The starting design was an 86-residue minibinder set against a nucleotidyltransferase domain-containing protein from Bacillota, possibly just one domain of it.

Target: MNAQTNEIPQQYREDIDKALRILKAEGCTEVYLFGSLAEGRFNEGSDIDLAVKGCPKGKYYKIFGKLLMELNHSVDLIDLDRKNDFVRYIEQEGALLYVQ

Starting design: MEEERERLKRIARAIIRILAEIGRKDEEMQRKLRELEEMAENAGDDDEALKEVAMELAEMADKFPDENEELYRLLYEFFEAYRRLR

A model of the two together, with the target as the first chain:
């Protein structure tokens, strides 16, 4: 995790570190945060909003399920390689925070 | 705990029904879905068996590139509910 993520509360940082290990082990090359954690506006119960690039095709639900089961917080997972309208919005207007 | 396991089984059955319709002309997929349904129904208190069923269903869902909101919702609900069991 880089210096920009050090402002995130420790319980979230622990989950983010675990998510990174899972995502890298599954073959994803780039991991980003977005949403409230990326913007520094978090509260108790905030989801961890993750965006990824370079993941092997055909593994989205498998990876999503692993994250949901192993992390202590609820997770959203967005595949930036799908290039749908929501991905375009996030890349243009969302504050993507590169994590690794 | 028994109520949560029955909820997990109901979610798994719902996912299986959707996948069975998607793959209605795929005999191998139909056979595998029947096996997974039996595994879920016979799991008892074996939570690892329920997890294995869900991961296999997720892998099947990953074979279909079209977005399916209902599959997303059901898989999300399953894994969230499973997390509460541990």

The binder's third and fourth helices lay against a target helix bearing Y60, Y61, F64, G65, L68 and M69, while the loop between them reached target R82. All structures and binding changes here were computed from modelled interfaces, not measured. Each trial altered the incumbent, the best design so far.

Trial 1 was A58L/Y72D. Binder A58, in helix 3, had packed on target Y61, and binder Y72, in helix 4, on target Y60, Y61 and F64. The variant was predicted to bind far more weakly than the incumbent. Both new residues touched target Y61, the aspartate with a hydrogen bond, but position 72 lost Y60 and F64. A charge probably suited this aromatic patch poorly, though the leucine may have contributed.

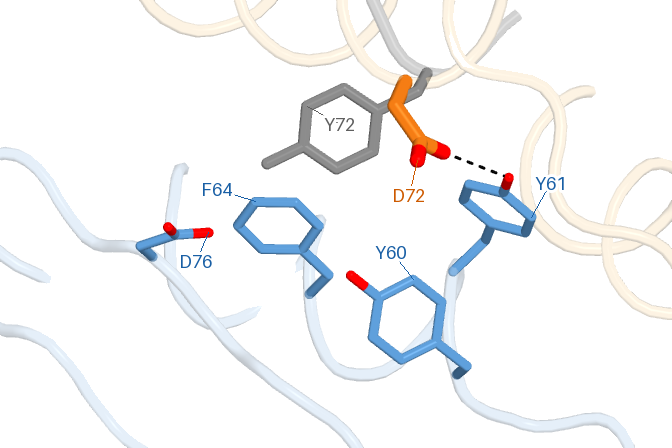
Y72D is shown beside target Y60, Y61, F64 and D76, with the old side chain gray, the new one orange and target residues blue. The close-ups each come from a single predicted structure, whose polar contacts are dashed; the discussion ignores those that don't recur across predictions.

Trial 2 was R83I, in helix 4. The arginine had hydrogen-bonded to the backbone of target L68 and N72 and packed on M69. Predicted affinity came out behind. Isoleucine only packed on target L68, suggesting that this position needed a long hydrogen-bond donor.

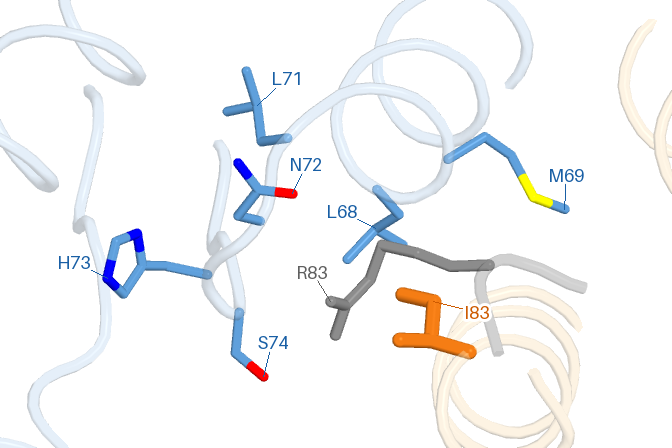
R83I is shown with target L68, M69 and N72.

Trial 3, Y72M/F79L, replaced the tyrosine on the target's aromatic patch and a helix 4 phenylalanine lying on target G65, L68 and M69. Predicted binding worsened sharply. No reliable pose emerged; losing either broad ring could have been responsible.

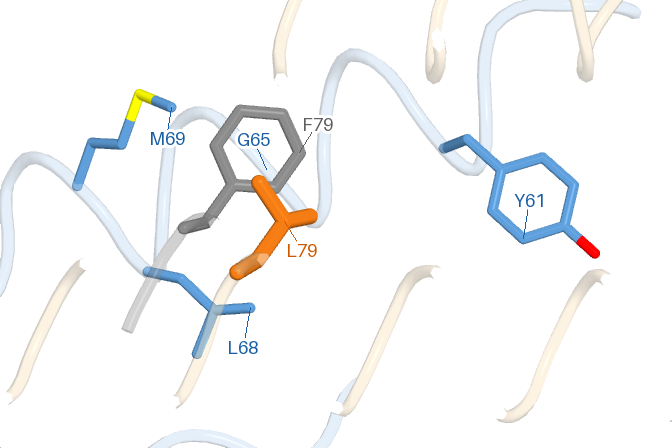
F79L is shown with target G65, L68 and M69.

Trial 4, Y76F, removed the hydroxyl from a helix 4 tyrosine packed on target F64 and L68. With Y76F, modelled binding weakened. Phenylalanine kept both contacts, while binder R83 lost target M69. The contacts offered no clear explanation.

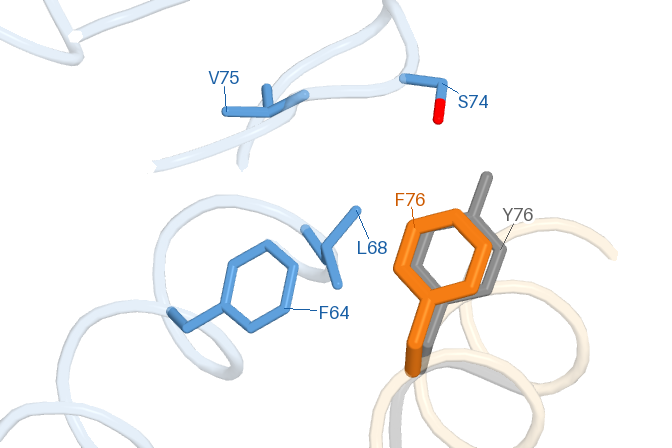
Y76F is shown with target F64, L68 and S74.

Trial 5, A58K/Y76F, changed the alanine against target Y61 and the tyrosine against target F64 and L68. For predicted binding, the pair was very harmful, and the variant could not be placed with confidence. Since Y76F alone had cost less, the long, charged lysine probably added to the damage.

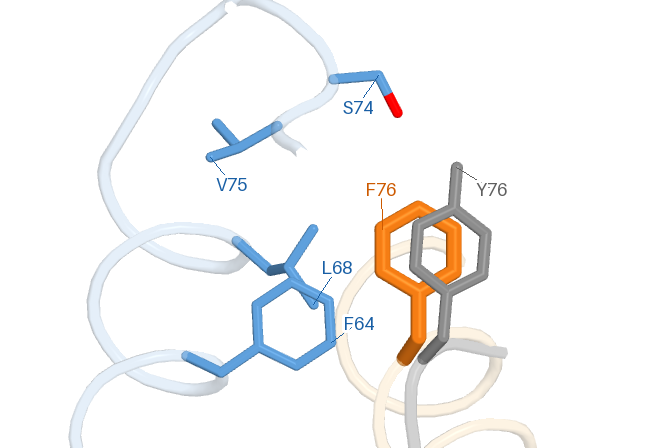
Y76F is shown near target F64 and L68, with the variant laid onto the incumbent's pose.

Trial 6 was N68V/R83S. Binder N68, in the loop, had only grazed target Y61, and binder R83 had bonded to the target backbone. The variant was predicted to bind much more weakly, with no dependable pose. Serine was probably too short to replace arginine, but the valine's share was unknown.

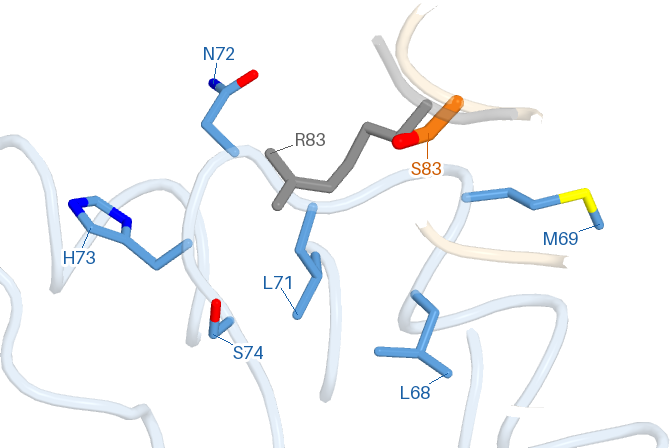
R83S is shown with target L68, M69 and N72.

Trial 7 was A61M, at a helix 3 alanine packed on target Y61. Predicted affinity came out ahead, and the variant became the incumbent. Methionine kept that contact, and binder N68 gained a backbone hydrogen bond to target Y61, as did binder Y72 to the backbone of target L77. Some packing elsewhere was lost. The longer, flexible side chain probably fitted the ring more fully and shifted the binder's seating.

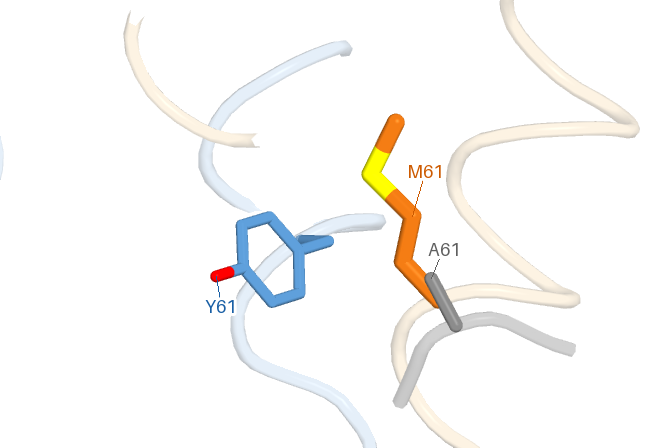
A61M is shown beside target Y61.

Trial 8 was M61A/E67S. The methionine had packed on target Y61, and the loop glutamate had formed a salt bridge with target R82 and a hydrogen bond with N84. Predicted binding worsened. Alanine still touched target Y61, but serine scarcely reached R82. Undoing A61M could have explained the loss by itself.

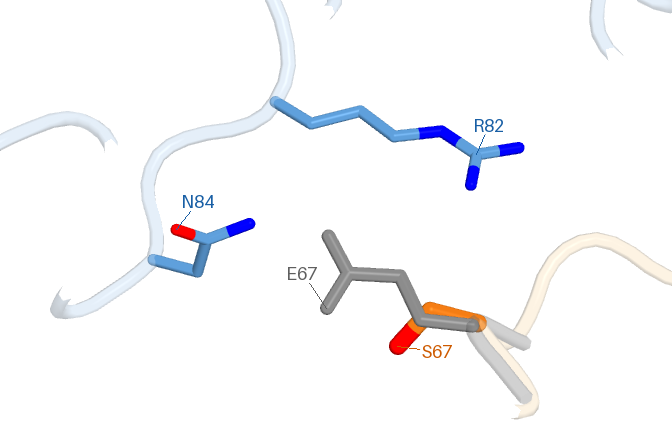
E67S is shown with target R82 and N84.

Trial 9 was Y76I/F79Y. In the incumbent, binder Y76 had hydrogen-bonded to target D47 and packed on F64 and S74, while binder F79 lay on target L68 and M69. With this pair, computed binding weakened greatly. Isoleucine packed on target F64 and L68, and tyrosine on G65, L68 and M69. A hydroxyl on this nonpolar surface, or a branched residue in the helix, may have been costly; the trial did not separate them.

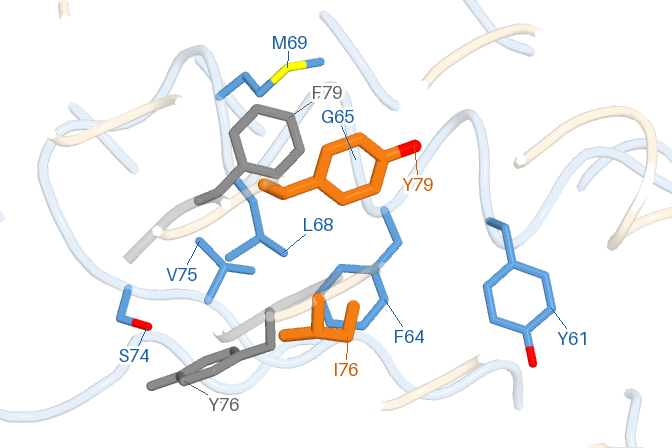
Y76I/F79Y is shown with target F64, G65, L68 and M69.

Trial 10 was A58D, at the alanine against target Y61. For predicted binding, it was severely harmful, leaving no credible pose. Here position 58 changed alone, and the likely lesson was that this snug site could not accept a larger, charged group.

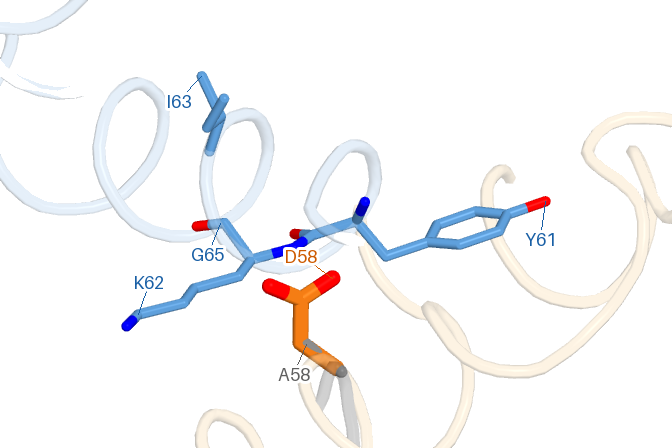
A58D is shown near target Y61, K62 and G65, with the variant laid onto the incumbent's pose.

Trial 11 was D62V/L75W. Binder D62, in helix 3, had hydrogen-bonded to the backbone of target Y60, Y61 and K62, and binder L75, in helix 4, had lightly brushed target Y61, F64, G65 and L68. The variant was predicted to bind far more weakly, and its placement was uncertain. Aspartate can cap the exposed backbone amides at the start of a helix, which valine cannot, but tryptophan's bulk was another possible cause.

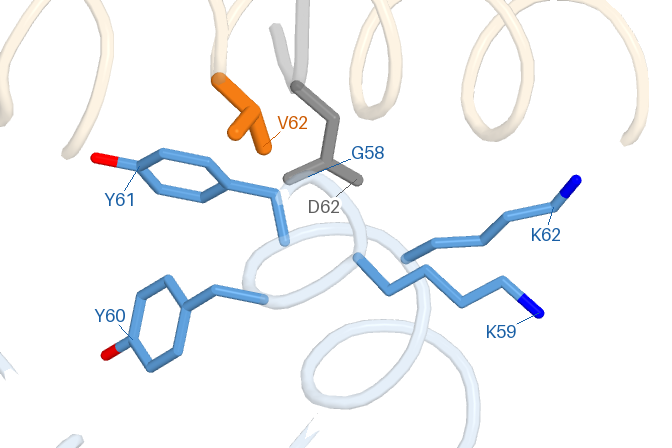
D62V is shown with target G58 through K62.

Trial 12 was A58L/Y72I. Both old residues had touched target Y61, and the tyrosine had also packed on target Y60 and F64 and hydrogen-bonded to D76 and the L77 backbone. Predicted affinity came out far behind. Leucine touched target Y61 and G65, while isoleucine kept only Y61. Greasiness alone seemed unable to replace the tyrosine, though crowding at position 58 may also have counted.

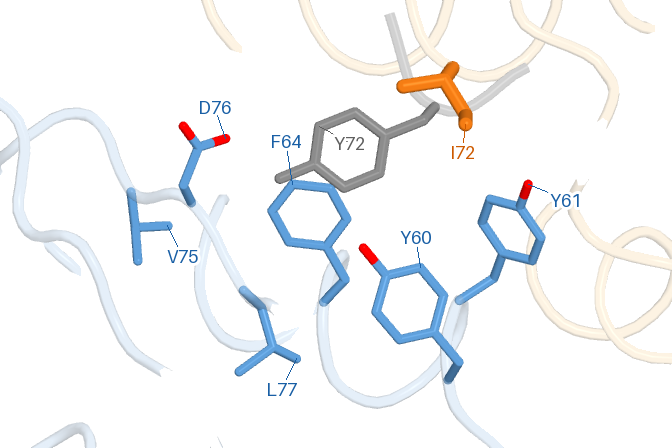
Y72I is shown with target Y60, Y61, F64, D76 and L77.

Trial 13 was E67F/Y82W. Binder E67 had engaged target R82 and N84, while binder Y82, in helix 4, had no steady contact in the incumbent. Predicted binding improved, and this variant became the incumbent. Phenylalanine packed on target Y60 and R82, and tryptophan on M69. Added aromatic packing apparently outweighed the lost salt bridge, though neither substitution could be credited alone.

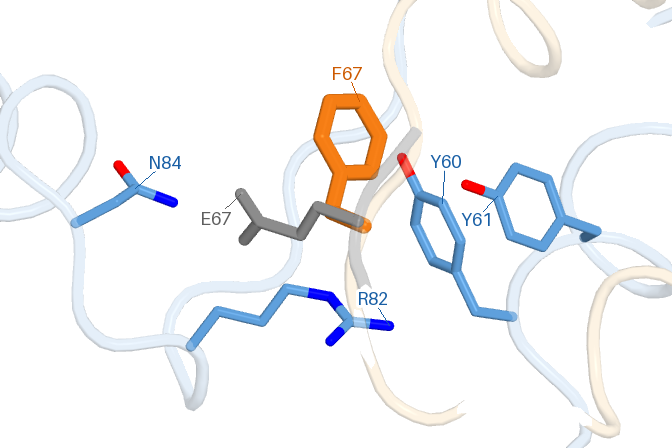
E67F is shown with target Y60, R82 and N84.

Trial 14 was R83K, at the arginine bonded to the backbone of target L68. With R83K, modelled binding held roughly steady, and the incumbent stayed. Lysine bonded to the backbone of target L68 and L71. Either long, positive side chain could apparently serve the free carbonyls at the end of the target helix.

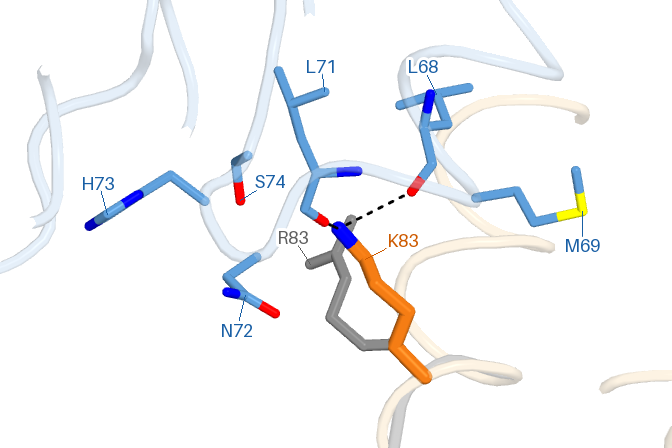
R83K is shown with target L68, L71 and N72.

Trial 15 was L75S, at a leucine packed on target Y61. For predicted binding, it was very harmful. Serine still touched that ring, but binder F67 lost target Y60 and R82, and binder M55 lost G65. The leucine had probably supplied nonpolar bulk that held its neighbours in place.

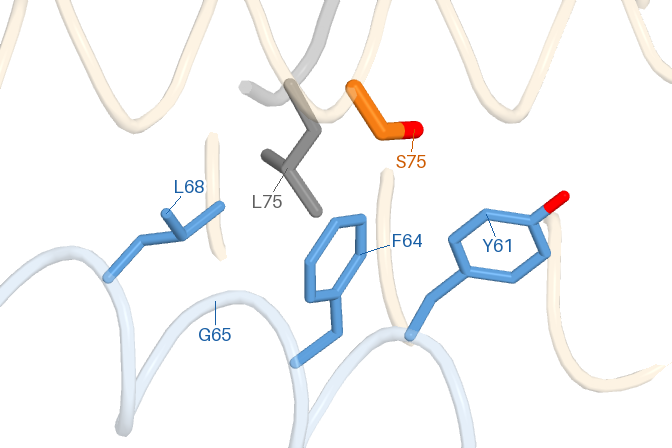
L75S is shown with target Y61, F64, G65 and L68.

Trial 16 was R7E, at a helix 1 position without steady target contact. The variant and the incumbent were predicted to bind about equally, so it was not kept. Glutamate made no steady contact either, probably lying too far away for the charge reversal to matter.

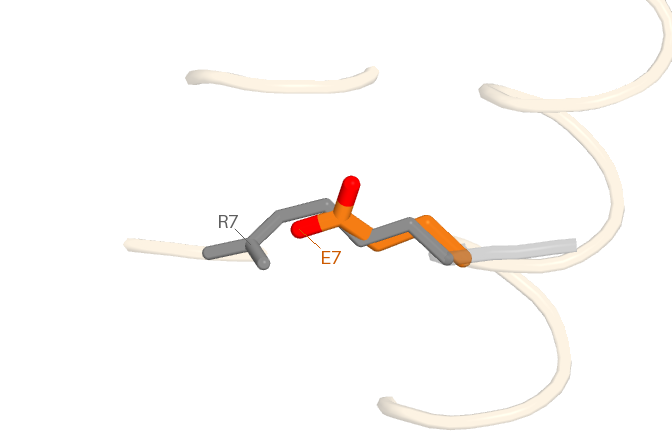
R7E is shown with no target residue close enough to draw.

Trial 17 was Y76A. The tyrosine had hydrogen-bonded to target D47 and packed on F64, L68 and S74. Predicted affinity came out about even, and the incumbent stayed. Alanine still touched target F64 and L68, so the ring and hydroxyl seemed dispensable in this design. The contacts did not explain why Y76F had hurt the starting one.

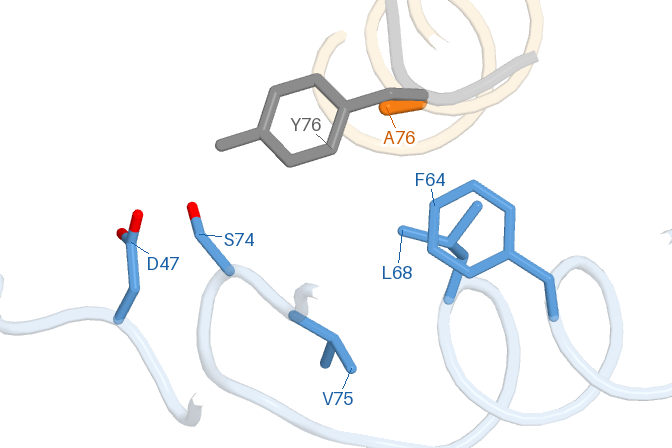
Y76A is shown with target D47, F64, L68 and S74.

The best design overall was that of trial 13, carrying A61M/E67F/Y82W. It had a confidently modelled interface and was predicted to bind far better than the start.

Final design: MEEERERLKRIARAIIRILAEIGRKDEEMQRKLRELEEMAENAGDDDEALKEVAMELAEMMDKFPDFNEELYRLLYEFFEAWRRLR

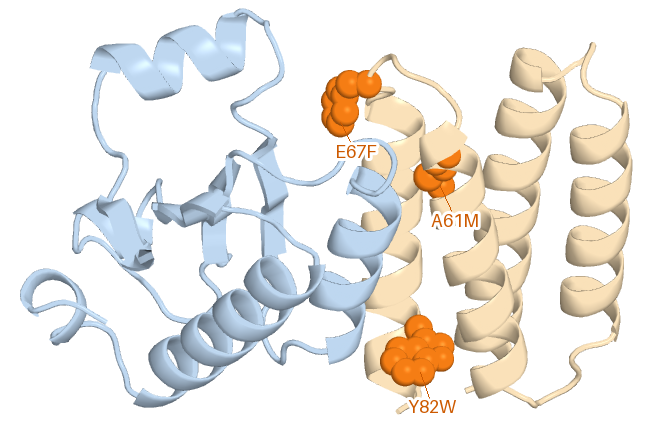
The final complex is shown with the target pale blue, the binder pale orange and the side chains that differ from the start as orange spheres.

For this target, the predictions favored close nonpolar packing around its Y61: a small alanine at binder position 58, methionine at 61 and leucine at 75. They favored aromatic cover along the same face, with binder F67 and Y72 toward target Y60, and binder F79 and W82 toward target M69, although these were only tested in paired substitutions. At the ends of the target helix they favored backbone partners: arginine or lysine at binder 83 and, less certainly, aspartate at 62. Binder position 7 tolerated a charge reversal, and 76 accepted alanine in the final design. The changes to avoid were bulk or charge at 58, a small polar residue at 75, a short side chain at 83 and, probably, loss of the ring at 72.